# Side-chain changes in a minibinder against a TetR family protein

The target is a bacterial regulatory protein of the TetR family, from Pseudomonadota. The starting design is a 91-residue minibinder with three helices, and the prediction cannot say with confidence where on the target it sits.

Target sequence: MSTPPSDRPAARRAPRQERSQFTVDAIFEAVARILATQGESALTTNRIAELAGVSVGSLYQYFPSKDAILLAMLDRHCDQLMLGLDAMFAQALAEGWSAEQQARAYVRQYLQGFGGGPPEGRALARLSWKLDYRASMLVSVRGASERLALHLQRMARDNQLKDPSAAQLFVLTRAFMGAVRAASLEQSPLLDSGEFEEALVELCLAYLIPRPAAPGPHATPP

Starting design: MNFFDDDFDPNDPRQVARVARPFRRFFISFIRRTARSAARSARRRPRRARLILLALFRLVKQYNKAYRYYRRTGNASQLLGFIRQFTSVFR

The predicted pose of the binder on its target:
């Protein structure tokens, strides 16, 4: 469940926006560090406050619970994913990227958003799957799917490729999410490997680019 | 393109400035080139041109919000977040 535009009506609402944002960043960095180095069992509000350089009382002025901190961090990660997709979409459209370039960029955005990228983000991504953030996850998936659909429609037109169906777009985005989710929850070394990235690129391309001269009638339907 | 060294310290104002200034030039150049590409294609592909310009508008809006916050407060967290995510598509 995503929070409203990063602003919550709570009795413990943080002070002025500017100071609030600096302290919020320190809190988020502390959480990410604890998760990356010590794991979820070490994640306590006392430990977070210590690493963020704030008192426990000050921490509660910003967030009423550990789960509230994690939800706000997820919202920030979802916003960052949308930003990356907008940048990728603009550049791919303007420069006429090949299907492989686009697939690789899309995979990279998904890995950073849901796989967490650097070690601190990986722990948060793993935790996001343990908290039922259905609304927040749904918004992120819909946004990514909408941007991907526009991107693929342009790419298909420019290269005379098959437009992906609604079912293909659903399967593709959820298969990416599922693979990254499993690797994240299992703490798989695949998240660090170029081999995993390449496998995801291959999955993407299998739906987006018809195979040349392949047996059977899988060419773009009339 | 990567604007961050492996040992980048976001709390060091000198290191932040060494990232923010060249990134701003890169970002403005990207916006200008991409807007020109949209303009050149607008007669033949007006829907494509509109989609590019909408994406550019969203990018500029987010950049300006992050940059203004940095200018007012000295806190670069929003700006560095923007830079990291924006440049991730160039790796």
């Amino acid at each position: 469940m995503s929070t409203p535009p990063s602003d919550r009506p709570a009795a413990r609402r943080a002070p002025r926006q500017e100071r609030s944002q600096f302290t919020v960043d320190a809190i988020f960095e502390a959480v990410a560090r604890i998760l990356a180095t010590q794991g979820e069992s070490a994640l306590t509000t006392n430990r977070i406050a210590e690493l963020a350089g704030v008192s426990v009382g000050s921490l509660y002025q910003y967030f009423p619970s550990k789960d509230a901190i994690l939800l706000a961090m997820l919202d920030r990660h979802c916003d960052q994913l949308m930003l990356g997709l907008d940048a990728m979409f603009a550049q791919a459209l303007a420069e006429g990227w090949s299907a492989e370039q686009q697939a690789r960029a899309y995979v990279r955005q998904y890995l950073q958003g849901f796989g967490g990228g650097p070690p601190e983000g990986r722990a948060l991504a793993r935790l996001s799957w343990k908290l039922d953030y259905r609304a927040s996850m749904l918004v992120s998936v819909r946004g990514a799917s909408e941007r991907l659909a526009l991107h693929l429609q342009r790419m298909a037109r420019d290269n005379q490729l098959k437009d992906p169906s609604a079912a293909q777009l659903f399967v593709l985005t959820r298969a990416f999410m599922g693979a990254v989710r499993a690797a994240s929850l299992e703490q798989s070394p695949l998240l660090d490997s170029g081999e995993f990235e390449e496998a995801l690129v291959e999955l993407c391309l299998a739906y987006l680019i018809p195979r040349p001269a392949a047996p059977g009638p899988h060419a773009t339907p009339p | 393109m990567n604007f961050f060294d492996d040992d980048f310290d976001p709390n060091d104002p000198r290191q932040v400035a060494r990232v923010a200034r060249p990134f701003r030039r890169f970002f403005i150049s990207f916006i200008r080139r991409t807007a020109r590409s949209a303009a050149r294609s607008a007669r033949r592909r007006p829907r494509r041109a509109r989609l590019i310009l909408l994406a550019l508008f969203r990018l500029v809006k987010q950049y300006n919000k992050a940059y203004r916050y940095y200018r007012r407060t000295g806190n670069a967290s929003q700006l560095l977040g923007f830079i990291r995510q924006f440049t991730s598509v160039f790796r």

All structures and verdicts on binding here are computed, not measured. Each candidate is made from the best design so far, called the template, and compared with it. Changes are always in the binder.

## 1. L59K + S88T

L59K + S88T is predicted to be deleterious. It puts a positive charge in place of a helix 2 leucine and adds a methyl branch to a helix 3 serine. Neither version has a reliable pose, so contacts cannot explain the result.

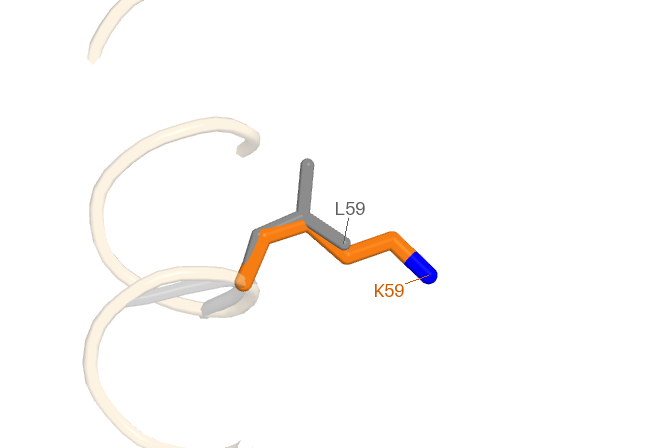
L59K, with the old binder overlaid on the new pose, the old side chain gray and the new orange; target residues, blue in close-ups, are too distant to appear here. Dashes in these pictures mark polar contacts in a single prediction; the text goes by what most predictions agree on, which may be fewer bonds.

## 2. Q78H + Q85F + R91L

The calculation disfavors Q78H + Q85F + R91L. Two helix 3 glutamines become rings, and the terminal arginine loses its charged side chain. This end of the binder grows more hydrophobic without settling on the target.

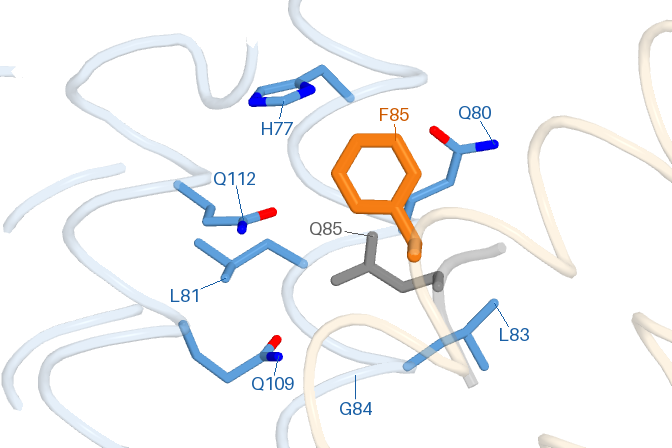
Q85F, with target residues including Q80, L83, G84 and Q109.

## 3. L59Y + N75D + R91K

L59Y + N75D + R91K is inferior by the score. Helix 2 gains an aromatic ring, the loop after it gains an acid, and the last residue stays basic. Placement remains uncertain, and no one change can be blamed.

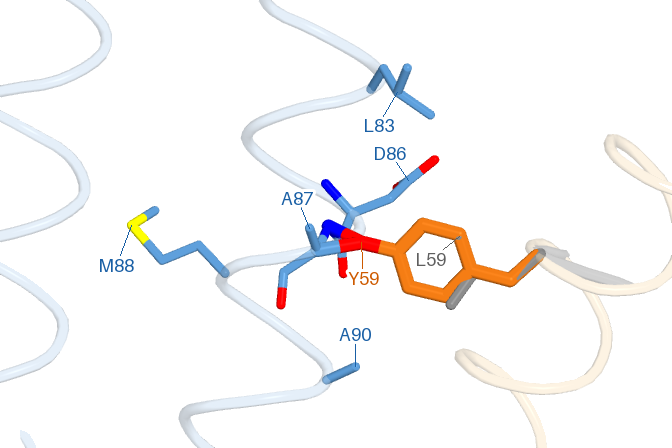
L59Y near target L83, D86, A87, M88 and A90, with the old binder overlaid on the new pose.

## 4. F30S + R48W + S77K

F30S + R48W + S77K, one change in each helix, is disfavored. There is still no dependable interface to read. Replacing a large phenylalanine with serine might weaken the binder's own packing, but that is conjecture.

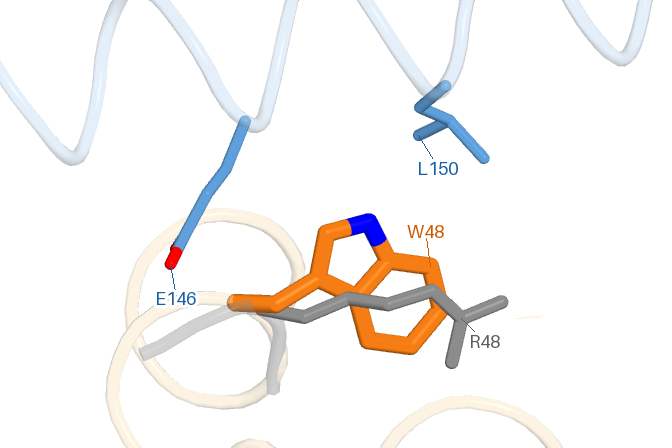
R48W near target E146 and L150, with the old binder superposed on the new pose.

## 5. R45K + Y69Q + V89L

For R45K + Y69Q + V89L, the predicted effect is deleterious. The loop change at 45 and the helix 3 change at 89 are conservative, while helix 2 loses a ring at 69. The binder's position is again unresolved, leaving the cause open.

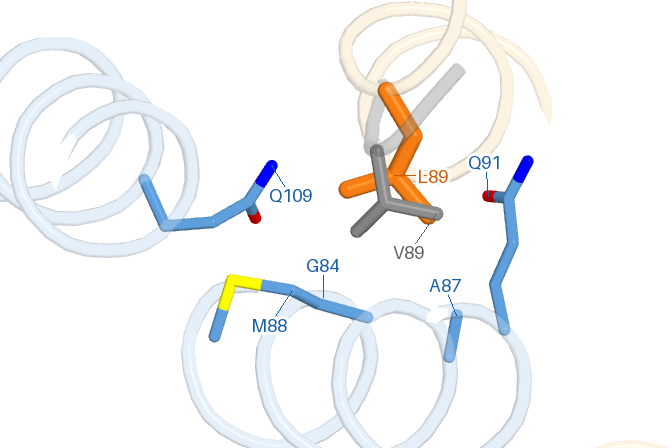
V89L among target G84, A87, M88, Q91 and Q109.

## 6. R58F + T73M

By the score, R58F + T73M is inferior to the template. A charged and a polar side chain on helix 2 both turn hydrophobic, yet the added greasy surface yields no well-defined complex.

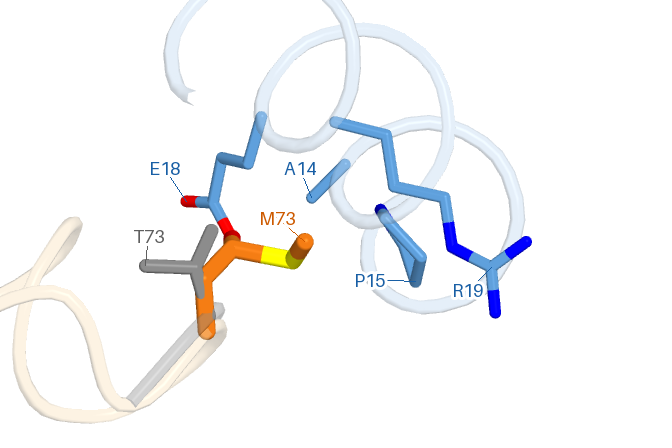
T73M near target A14, P15, E18 and R19, with the old binder overlaid on the new pose.

## 7. N75Y + G81Y

N75Y + G81Y is disfavored by the calculation. One tyrosine enters the loop before helix 3, and the other replaces a glycine within that helix. Removing glycine often steadies a helix, but here there is no trustworthy pose in which to judge either ring.

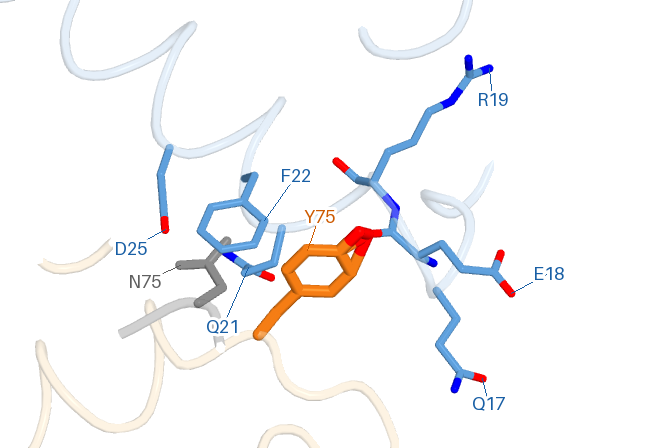
N75Y, with target residues including E18, Q21, F22 and D25.

## 8. F30Y + S88D + V89I

F30Y + S88D + V89I is predicted to be deleterious. Helix 1 gains a hydroxyl, and helix 3 gains a negative charge beside a slightly larger branched side chain. The modelled complex is too uncertain to supply a reason.

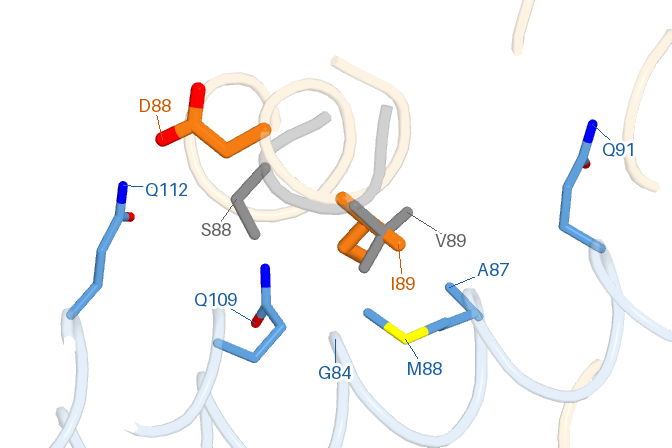
S88D + V89I, with target residues including A87, M88, Q109 and Q112.

## 9. F86W + V89Q

The score rates F86W + V89Q inferior. On one face of helix 3, a ring grows and a hydrophobic neighbor turns polar. Either could disturb packing, though no firm contacts support that idea. The starting design remains the template.

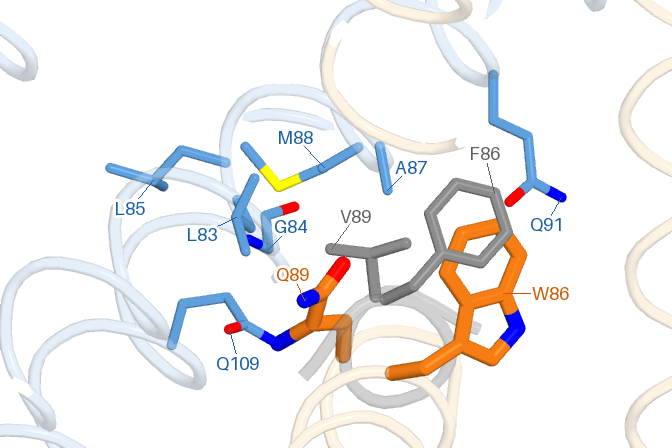
F86W + V89Q, with target residues including L83, G84, A87 and M88.

## 10. A55Y + Y69F + Q85M

A55Y + Y69F + Q85M is predicted to be beneficial, and the binder now takes a defined position. On helix 2, where alanine offers only a methyl group, Y55 lies against target D86, F89, A90, L93 and H151, and hydrogen bonds to that histidine. Tyrosine suits such a patch, with a ring for the nonpolar surface and a hydroxyl for its polar edge.

Farther along helix 2, F69 rests against target E18, Q21 and F22. On helix 3, the flexible, nonpolar M85 meets target Q80. The binder's Y55 looks like an anchor, but the changes arrive together and share the credit. All are carried into the new template.

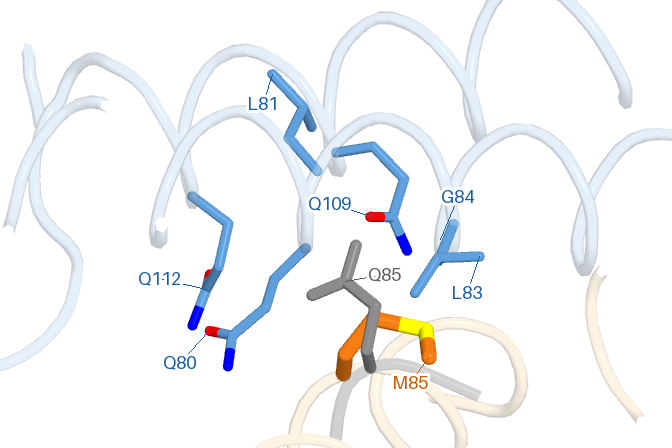
Q85M, with target residues including Q80, L83, G84 and Q109.

## 11. L59S + R72Y

The calculation disfavors L59S + R72Y, and the pose becomes uncertain again. In the template, binder L59 covers target A87, while binder R72 forms a salt bridge with target E18. Serine offers little hydrophobic surface and tyrosine has no positive charge, so helix 2 plausibly loses its hold in both places.

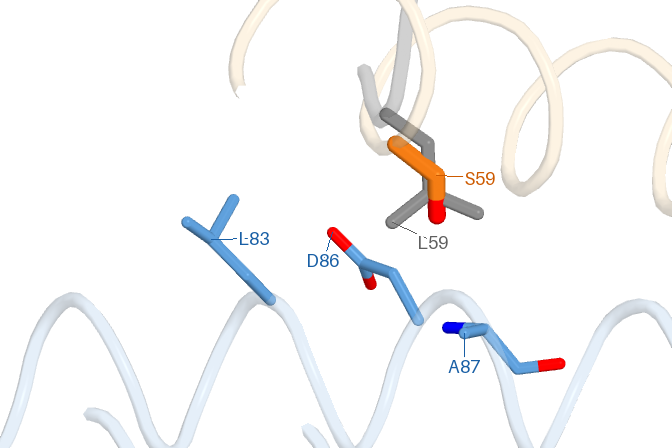
L59S beside target L83, D86 and A87.

## 12. Y55R + R71L + R91E

Y55R + R71L + R91E is inferior by the score and cannot be placed reliably. Arginine at 55 brings a charge where the ring lay against target F89, A90 and L93, and target D86 nearby apparently does not compensate. The template's R91 touches target R108, so glutamate might seem attractive there, but it does not rescue the combination. Binder R71 has no consistent target contact to lose.

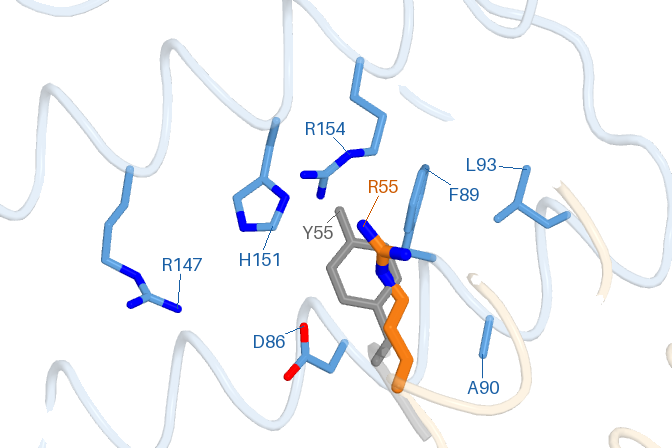
Y55R, with target residues including D86, F89, L93 and H151.

## 13. R48N + Y55Q

R48N + Y55Q is predicted to be deleterious, and the defined pose disappears. The template's R48, on helix 2, hydrogen bonds to the backbone of target L93 and reaches target D158, a span probably too long for asparagine. Glutamine at 55 can hydrogen bond but lacks a broad ring. Both replacements of binder Y55 are consistent with that ring mattering, although neither is tested alone.

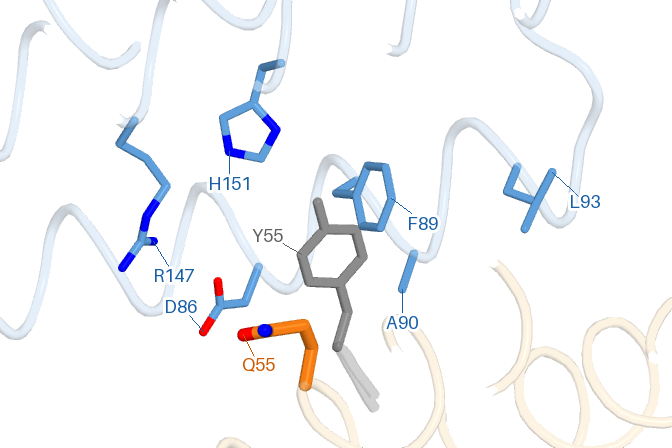
Y55Q, with target residues including F89, A90, L93 and H151.

## 14. S41Q + F69Y

S41Q + F69Y is strongly favored by the calculation. On helix 1, S41 makes no lasting contact, whereas the longer Q41 hydrogen bonds to the backbone of target L93. Position 69 returns to tyrosine, which stays against target Q21 and trades phenylalanine's packing on target E18 and F22 for a hydrogen bond to the F22 backbone.

Elsewhere, binder S37 now meets target A94, binder R47 lies against target R154, and binder R48 forms a salt bridge with target D158. Binder Q78 loses its hydrogen bond to target D25. A reasonable inference is that bonds to the target backbone secure both ends of the interface, though their contributions cannot be separated. This candidate becomes the template.

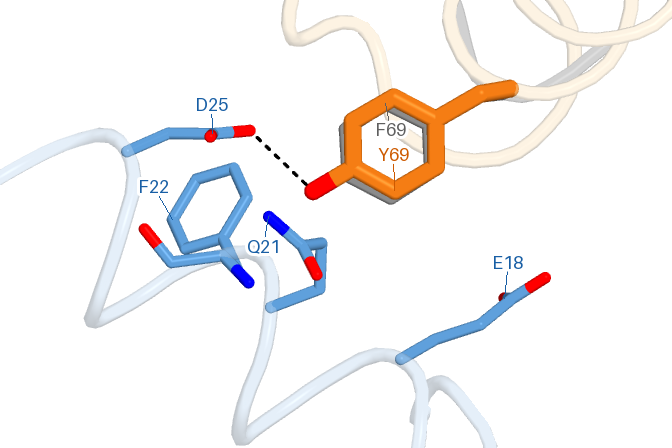
F69Y beside target E18, Q21, F22 and D25.

## 15. S77K + G81Y

By the score, S77K + G81Y is far inferior. The template's S77, early in helix 3, sits against target D25 and hydrogen bonds to it. Lysine, despite its complementary charge, gives up that bond and only grazes target E29. Binder Y81 makes fuller contact with target Q80 than glycine does.

Other contacts appear, from binder Y69, Q78 and M85 to target F22, D25 and Q109, respectively. At the far end, however, binder Q41 loses its bond to target L93 and binder R47 leaves target R154. The added bulk may shift the binder enough to loosen that end. Neither change is kept.

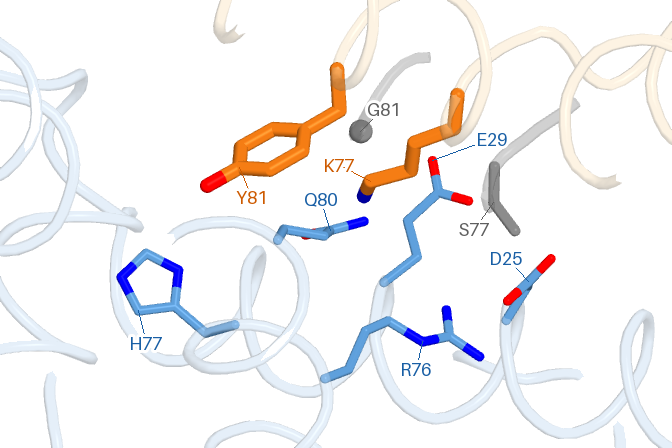
S77K + G81Y among target D25, E29, R76, H77 and Q80.

## The final design

The best design is candidate 14, which differs from the start by S41Q + A55Y + Q85M. It is far superior to the start by the score, and its interface is predicted with confidence.

Final sequence: MNFFDDDFDPNDPRQVARVARPFRRFFISFIRRTARSAARQARRRPRRARLILLYLFRLVKQYNKAYRYYRRTGNASQLLGFIRMFTSVFR

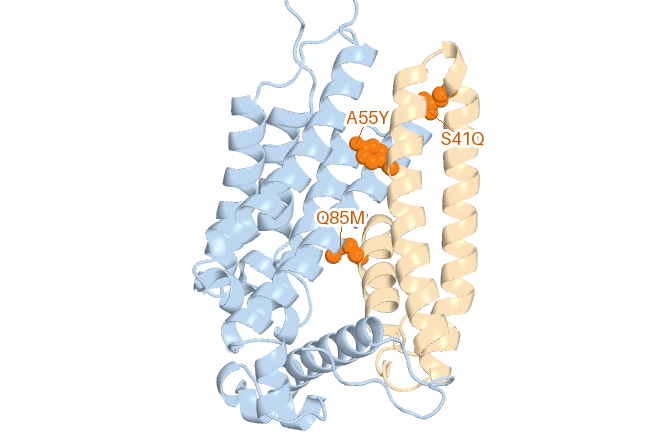
The whole final complex, with the target pale blue, the binder pale orange and the side chains of S41Q + A55Y + Q85M as orange spheres.

## What this target wants from a binder

The predictions favor a largely hydrophobic face laid along the target helix that carries Q80 through A94. From binder helix 2, Y55 covers target D86, F89 and A90, while L51 and I52 meet target L93, and L59 meets target L83 and A87. The tyrosine's hydrogen bond to target H151 is absent from the final model, suggesting that its ring matters more. Binder helix 3 extends this face with F82, M85, F86, V89 and F90.

Around that center, the models favor polar side chains of the right reach. Binder Q41 and Y69 bond to the target backbone, and the short N75 and S77 bond to target D25. Binder arginines 48, 58 and 72 pair with target D158, D86 and E18, respectively.

Since every candidate combines changes, the cautions are inferences. The predictions argue against trading the ring at binder position 55 for a flexible polar chain, making 59 small and polar, removing the salt-bridging arginines, or adding bulk at 77 and 81 together.